# Side-chain mutations in a minibinder against a CXXX repeat peptide modification system protein

The target was a CXXX repeat peptide modification system protein from Erysipelotrichales, possibly a single domain of it.

Target sequence: MTARQVVKKISDEERIRIDTILEKKHALENLEKISNQLSDNSLIKLDKEYKTTLEQYKQIWLELFETYALSADKDWKINLLTNEIYTDDN

Starting binder sequence: MLDVLRSILRRFGVPEAAIDVILRAQERRGGSAEALEANLEALIEVLPSDEVDKDALRREVREALEAWRAARRAQ

A model of the two together, with the target as the first chain:
Amino acid sequence: MTARQVVKKISDEERIRIDTILEKKHALENLEKISNQLSDNSLIKLDKEYKTTLEQYKQIWLELFETYALSADKDWKINLLTNEIYTDDN
Amino acid sequence: MLDVLRSILRRFGVPEAAIDVILRAQERRGGSAEALEANLEALIEVLPSDEVDKDALRREVREALEAWRAARRAQ
Repeated sequence: MTARQVVKKISDEERIRIDTILEKKHALENLEKISNQLSDNSLIKLDKEYKTTLEQYKQIWLELFETYALSADKDWKINLLTNEIYTDDN
Repeated sequence: MLDVLRSILRRFGVPEAAIDVILRAQERRGGSAEALEANLEALIEVLPSDEVDKDALRREVREALEAWRAARRAQ
């Protein structure tokens, strides 16, 4: 059992950007739950937007890795209440 | 505020299930204006442009959110 390692605190701008993308991701996942009540055209747009949202989230993490010099061989997480980047991997 | 948004979305023909999913999730996650905007943007992006006048819908949603913010500032 390893202790949490807190490396850096992100800015409020970074937190807001991450929060916004995660809210959009969750909204799209919720719409997927009612996909049988959406038109075929809406389902195409849903898939496109979800993939775009996932790519945006991936891009944010690439920027965080660069900005905070995070080791690629660890599983990094973020606490959006405290703005802390942390890992349980020591 | 959610009643106003629900009325707007219905008038533009948004499926009731989509309205319910988006607005109920917002209620349960706490009602910051930023989170609500993100949820509404996600919903509007999914709507077909040939069935829904998305520009008009965005305008009415923006106006409703601005009115809500203005009412909060007046308090």

All structures and binding effects described here were predicted from computer models of the interface, and none was measured.

## Helix 3 and the adjoining loop

In the model, the binder mutation L43Y appeared to leave the starting design much worse at binding the target. L43, on helix 3, had rested against target L31, whereas the tyrosine mutant could not be placed on the target with confidence. A larger ring with a polar hydroxyl was probably a poor match for this hydrophobic contact, and leucine was retained.

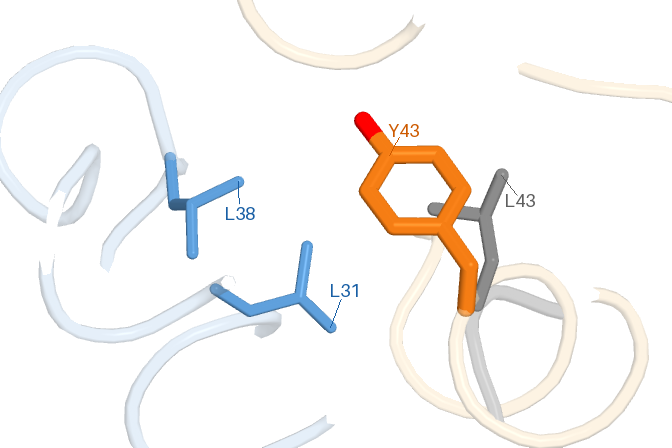
Binder mutation L43Y near target L31 and L38, with the old side chain in gray, the new one in orange and target residues in blue. Here and below, any dashes link polar atoms that lie close in one sampled model; the text counts only contacts that most of the models share.

From what the model indicated, L47R likely caused a large loss of binding. Binder L47, in the loop after helix 3, had only grazed target S42 and K45, yet the arginine mutant gave no reliable bound arrangement. Such light contacts did not account for the loss, although leucine may have supported the binder's own fold. The mutation was discarded.

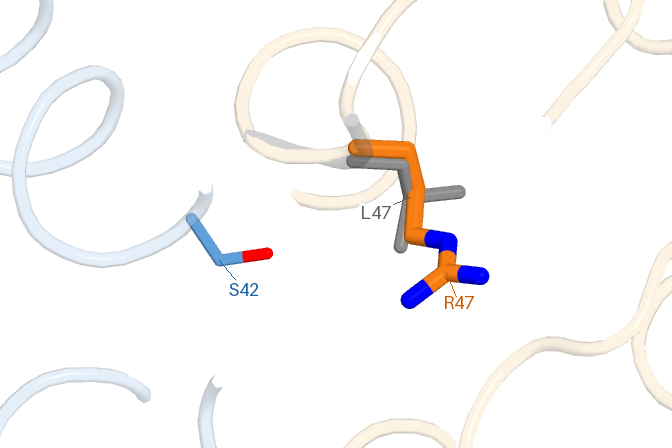
Binder mutation L47R near target S42.

The D50S mutant, modelled in complex with the target, was seemingly a stronger binder. Aspartate and serine at this loop position both made only marginal contact with target N41. Nearby, binder P48 came to rest against target S42, while binder V46 lost its backbone hydrogen bond to that residue. Replacing the charge with a small, neutral side chain may therefore have helped indirectly, by letting the loop settle differently. D50S became the best design so far and the parent of the next mutants.

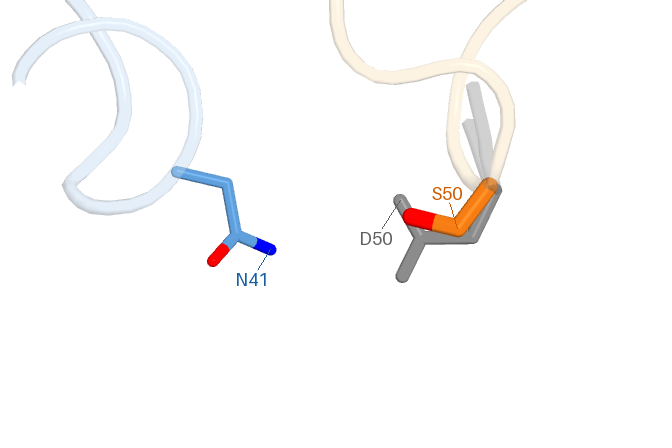
Binder mutation D50S near target N41.

## Helix 2

Adding A17Y appeared, in the model, to leave the binder far less able to bind. Binder A17 had fitted its methyl group against target I34 and Q37, and with tyrosine the position of the binder became uncertain. The helices probably approached too closely here to admit an aromatic ring, so alanine stayed.

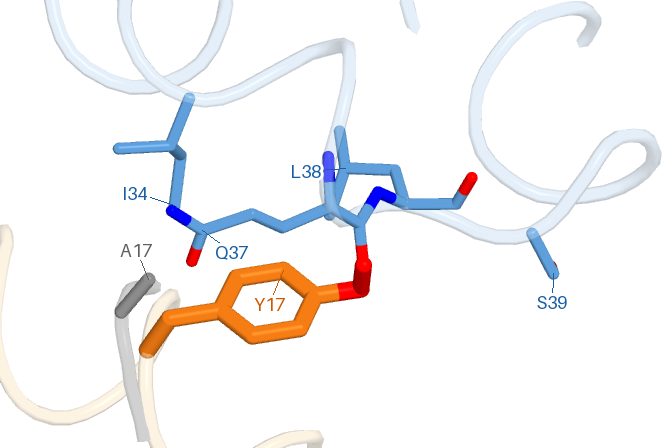
Binder mutation A17Y near target I34, Q37, L38 and S39.

According to the model, R29N likely had little effect on binding. Binder R29 had formed a salt bridge with target E23, whereas the shorter, neutral asparagine made no persistent contact with the target. Elsewhere, binder V21 gained contact with target I34. Either the salt bridge contributed little, as is common for those exposed to water, or the new contact offset its loss. The mutation was not carried forward.

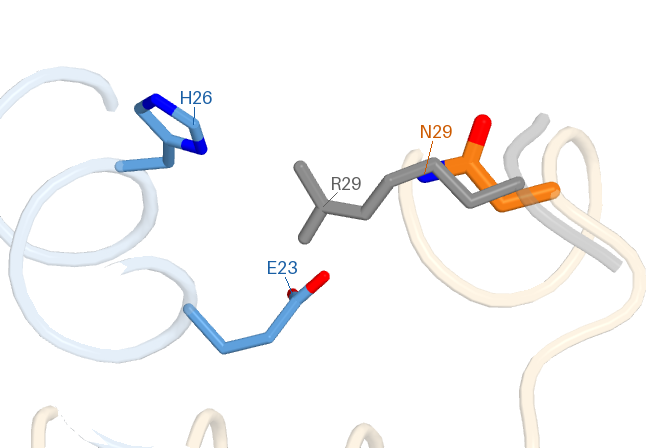
Binder mutation R29N near target E23 and H26.

## The binding face of helix 3

The modelled L43I mutant was seemingly a much weaker binder than the best design so far. Isoleucine only brushed target L31, against which leucine had sat firmly. Binder V21 also exchanged its contact with target L31 for one with I34, and binder N39 lost contact with target A27, although the backbone hydrogen bond from binder V46 to target S42 returned. Isoleucine matches leucine in size but branches closer to the backbone. Together with L43Y, this suggested that the site depended on the shape of leucine, which was kept.

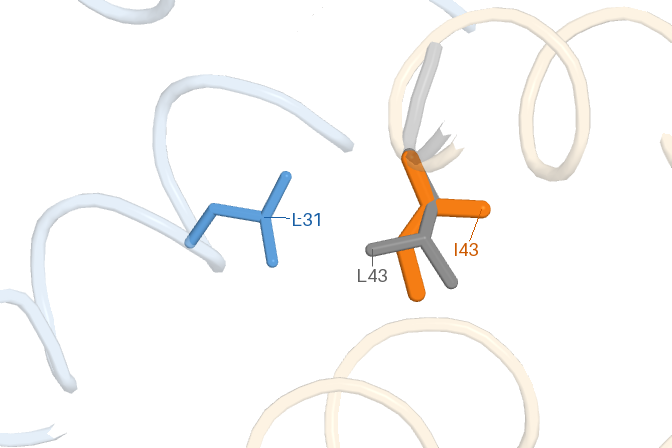
Binder mutation L43I near target L31.

In the model, E45D appeared to leave the binder no better or worse at binding. Like the glutamate, the aspartate lay against target E49, keeping the negative charges close together, but it also formed a salt bridge with target K24. That added attraction brought no evident benefit, and E45 was retained.

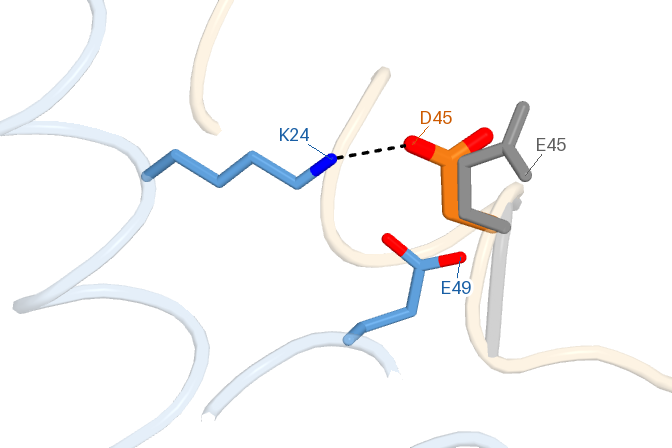
Binder mutation E45D near target K24 and E49.

From what the model showed, N39Q likely enhanced binding. Binder N39 had hydrogen-bonded to target E23 and lain against target A27. Glutamine preserved both interactions and also rested against E23, while binder V46 lost a contact with target L31. The extra methylene group probably let the side chain cover more target surface while still presenting its amide to the carboxylate. This mutant, carrying D50S and N39Q, became the best design so far.

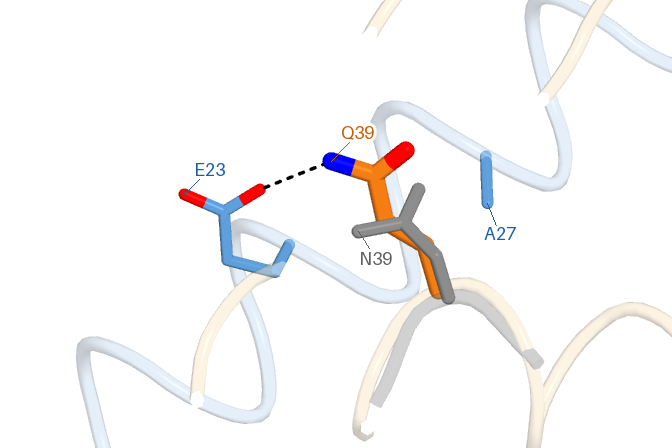
Binder mutation N39Q near target E23 and A27.

The V46I mutant built on that design was, as modelled, seemingly no different as a binder. Binder V46 had contacted target S42 and L46. The slightly larger isoleucine lay against target L31, K45 and L46 and made a backbone hydrogen bond to S42. The site evidently had room for either branched hydrophobic residue, but the wider contact gave no predicted advantage, and valine remained.

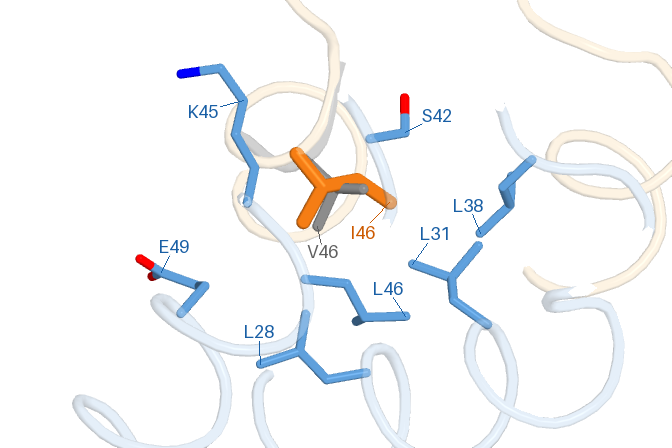
Binder mutation V46I near target L28, L31, L38, S42, K45, L46 and E49.

A35K appeared to leave modelled binding about where it was. Both alanine and lysine at this binder position leaned against target E23, and the lysine formed no salt bridge despite its opposite charge. Its flexible end may simply have remained in solvent. The mutation was not adopted.

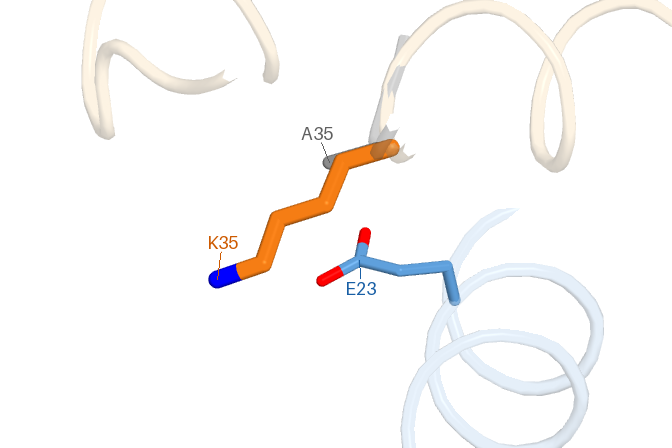
Binder mutation A35K near target E23.

## Polar positions and the edges of the interface

By the model's account, E51L likely diminished binding. Binder E51, in the loop, had hydrogen-bonded to target S39. Leucine, whose side chain cannot form such a bond, made no lasting contact with the target, and binder P48 also lost contact with target N41. The glutamate had probably helped to hold the loop in place, and it was kept.

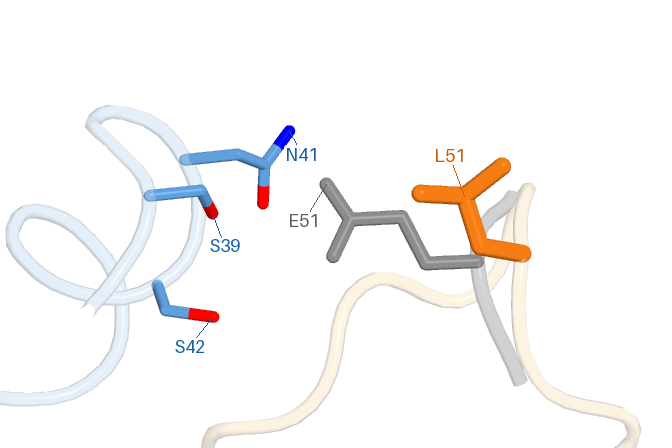
Binder mutation E51L near target S39, N41 and S42.

Modelled with the target, the Q39V mutant was seemingly a weaker binder. Valine still lay against target E23 and A27 but lacked glutamine's hydrogen bond to E23, and binder A38 lost contact with target T20. Binder Q26 gained a hydrogen bond to target E23 and binder E34 reached target I16, apparently without making up the difference. A short, branched side chain seemed a poor substitute for the long amide, so Q39 stayed.

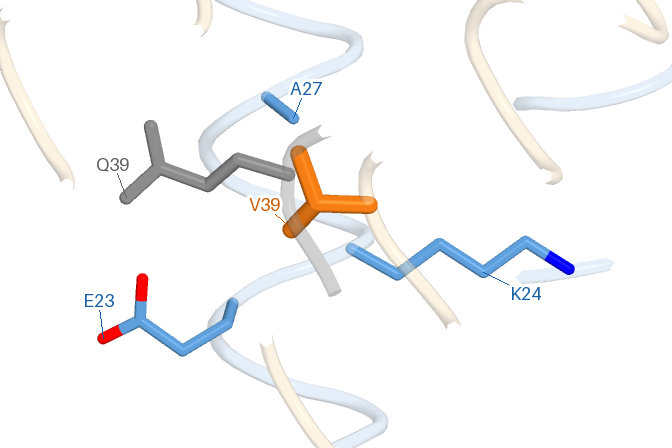
Binder mutation Q39V near target E23, K24 and A27.

In the model, E45Y appeared to make the binder substantially worse at binding. Tyrosine removed the like-charge pairing between binder E45 and target E49, and it rested against both K45 and E49 of the target. These contacts did not explain the loss. Since aspartate had been tolerated, this highly charged patch may have suited an acidic side chain better than a bulky ring. Glutamate was again retained.

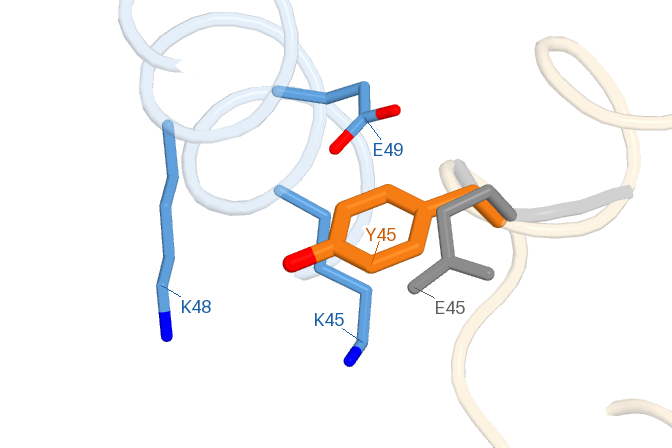
Binder mutation E45Y near target K45, K48 and E49.

The model suggested that Q39H likely reduced binding. Histidine reproduced glutamine's hydrogen bond to target E23 and its contacts with E23 and A27, and binder V46 regained contact with target L31. As with valine, however, binder A38 parted from target T20. The hydrogen bond alone was thus insufficient, and glutamine's length and flexibility may have allowed this end of helix 3 to sit closer to the target. Histidine was not carried forward.

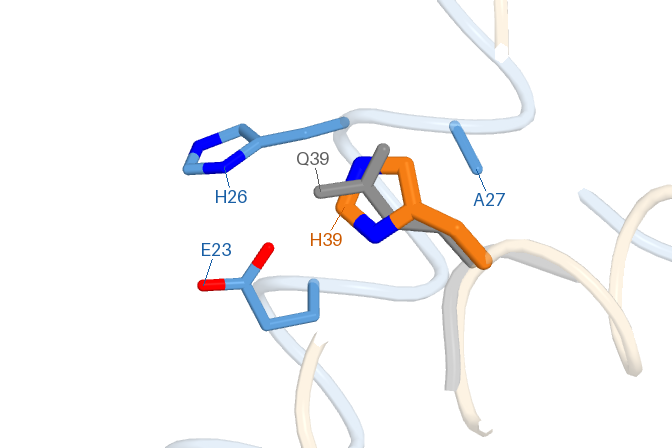
Binder mutation Q39H near target E23, H26 and A27.

The E60D mutant, in its modelled complex, seemingly bound about as well as its parent. Neither acidic residue at this position on binder helix 4 engaged the target consistently, so shortening the side chain probably mattered little. E60 was left in place.

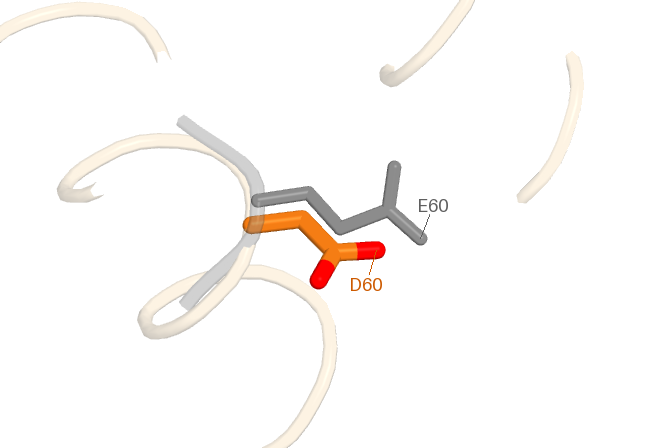
Binder mutation E60D, with no target residue close enough to be drawn.

In the model, A17W appeared to leave the binder far worse at binding. Where binder A17 had sat against target I34 and Q37, tryptophan yielded no dependable placement on the target. This agreed with A17Y and supported the inference that the site lacked room for a large ring. Alanine was retained.

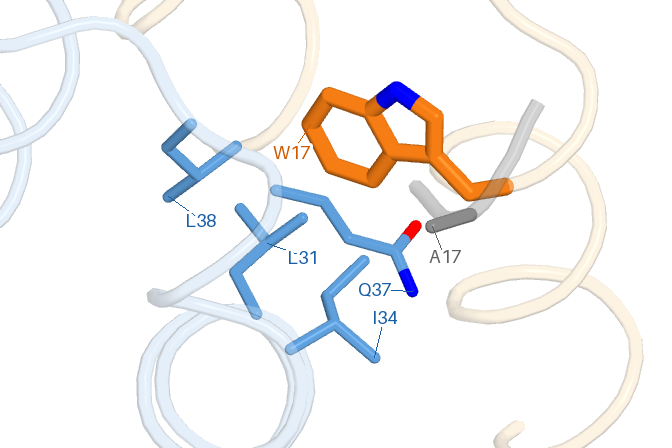
Binder mutation A17W near target L31, I34, Q37 and L38.

## The complete interface

The best design overall carried D50S and N39Q. It was predicted to bind far better than the starting design, and its interface was modelled with confidence.

Final binder sequence: MLDVLRSILRRFGVPEAAIDVILRAQERRGGSAEALEAQLEALIEVLPSSEVDKDALRREVREALEAWRAARRAQ

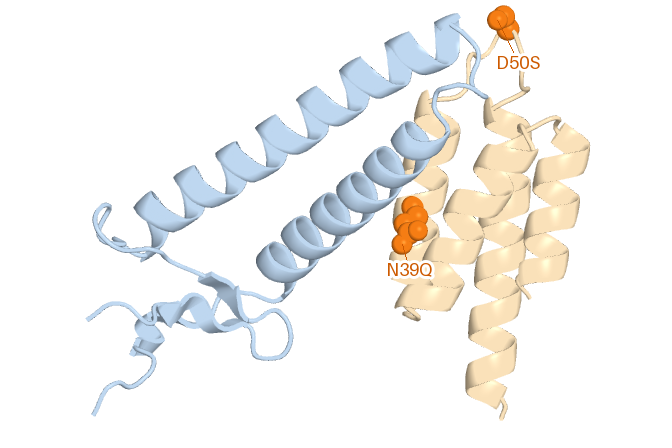
The whole final complex, with the target in pale blue, the binder in pale orange and the side chains that differ from the start as orange spheres.

## What the target wants from a binder

The predictions favored a closely fitted hydrophobic centre around target A27, L28, L31 and I34. Binder position 43 called for leucine against target L31, rather than isoleucine or tyrosine. Position 17 called for a small residue such as alanine against target I34 and Q37, with large aromatics to be avoided. Binder V21, I22 and A42 completed this surface but were not varied, while position 46 accepted valine or isoleucine.

At target E23 and A27, the predictions favored glutamine at binder position 39, long and able to hydrogen-bond, over asparagine, valine or histidine. In the binder loop they favored leucine over arginine at 47, serine over aspartate at 50, and a glutamate at 51 to bond with target S39. Binder position 45 tolerated either acidic residue but not tyrosine. Charge pairing mattered less than expected, since neither removing the salt bridge at binder position 29 nor adding one at 45 appreciably changed predicted binding.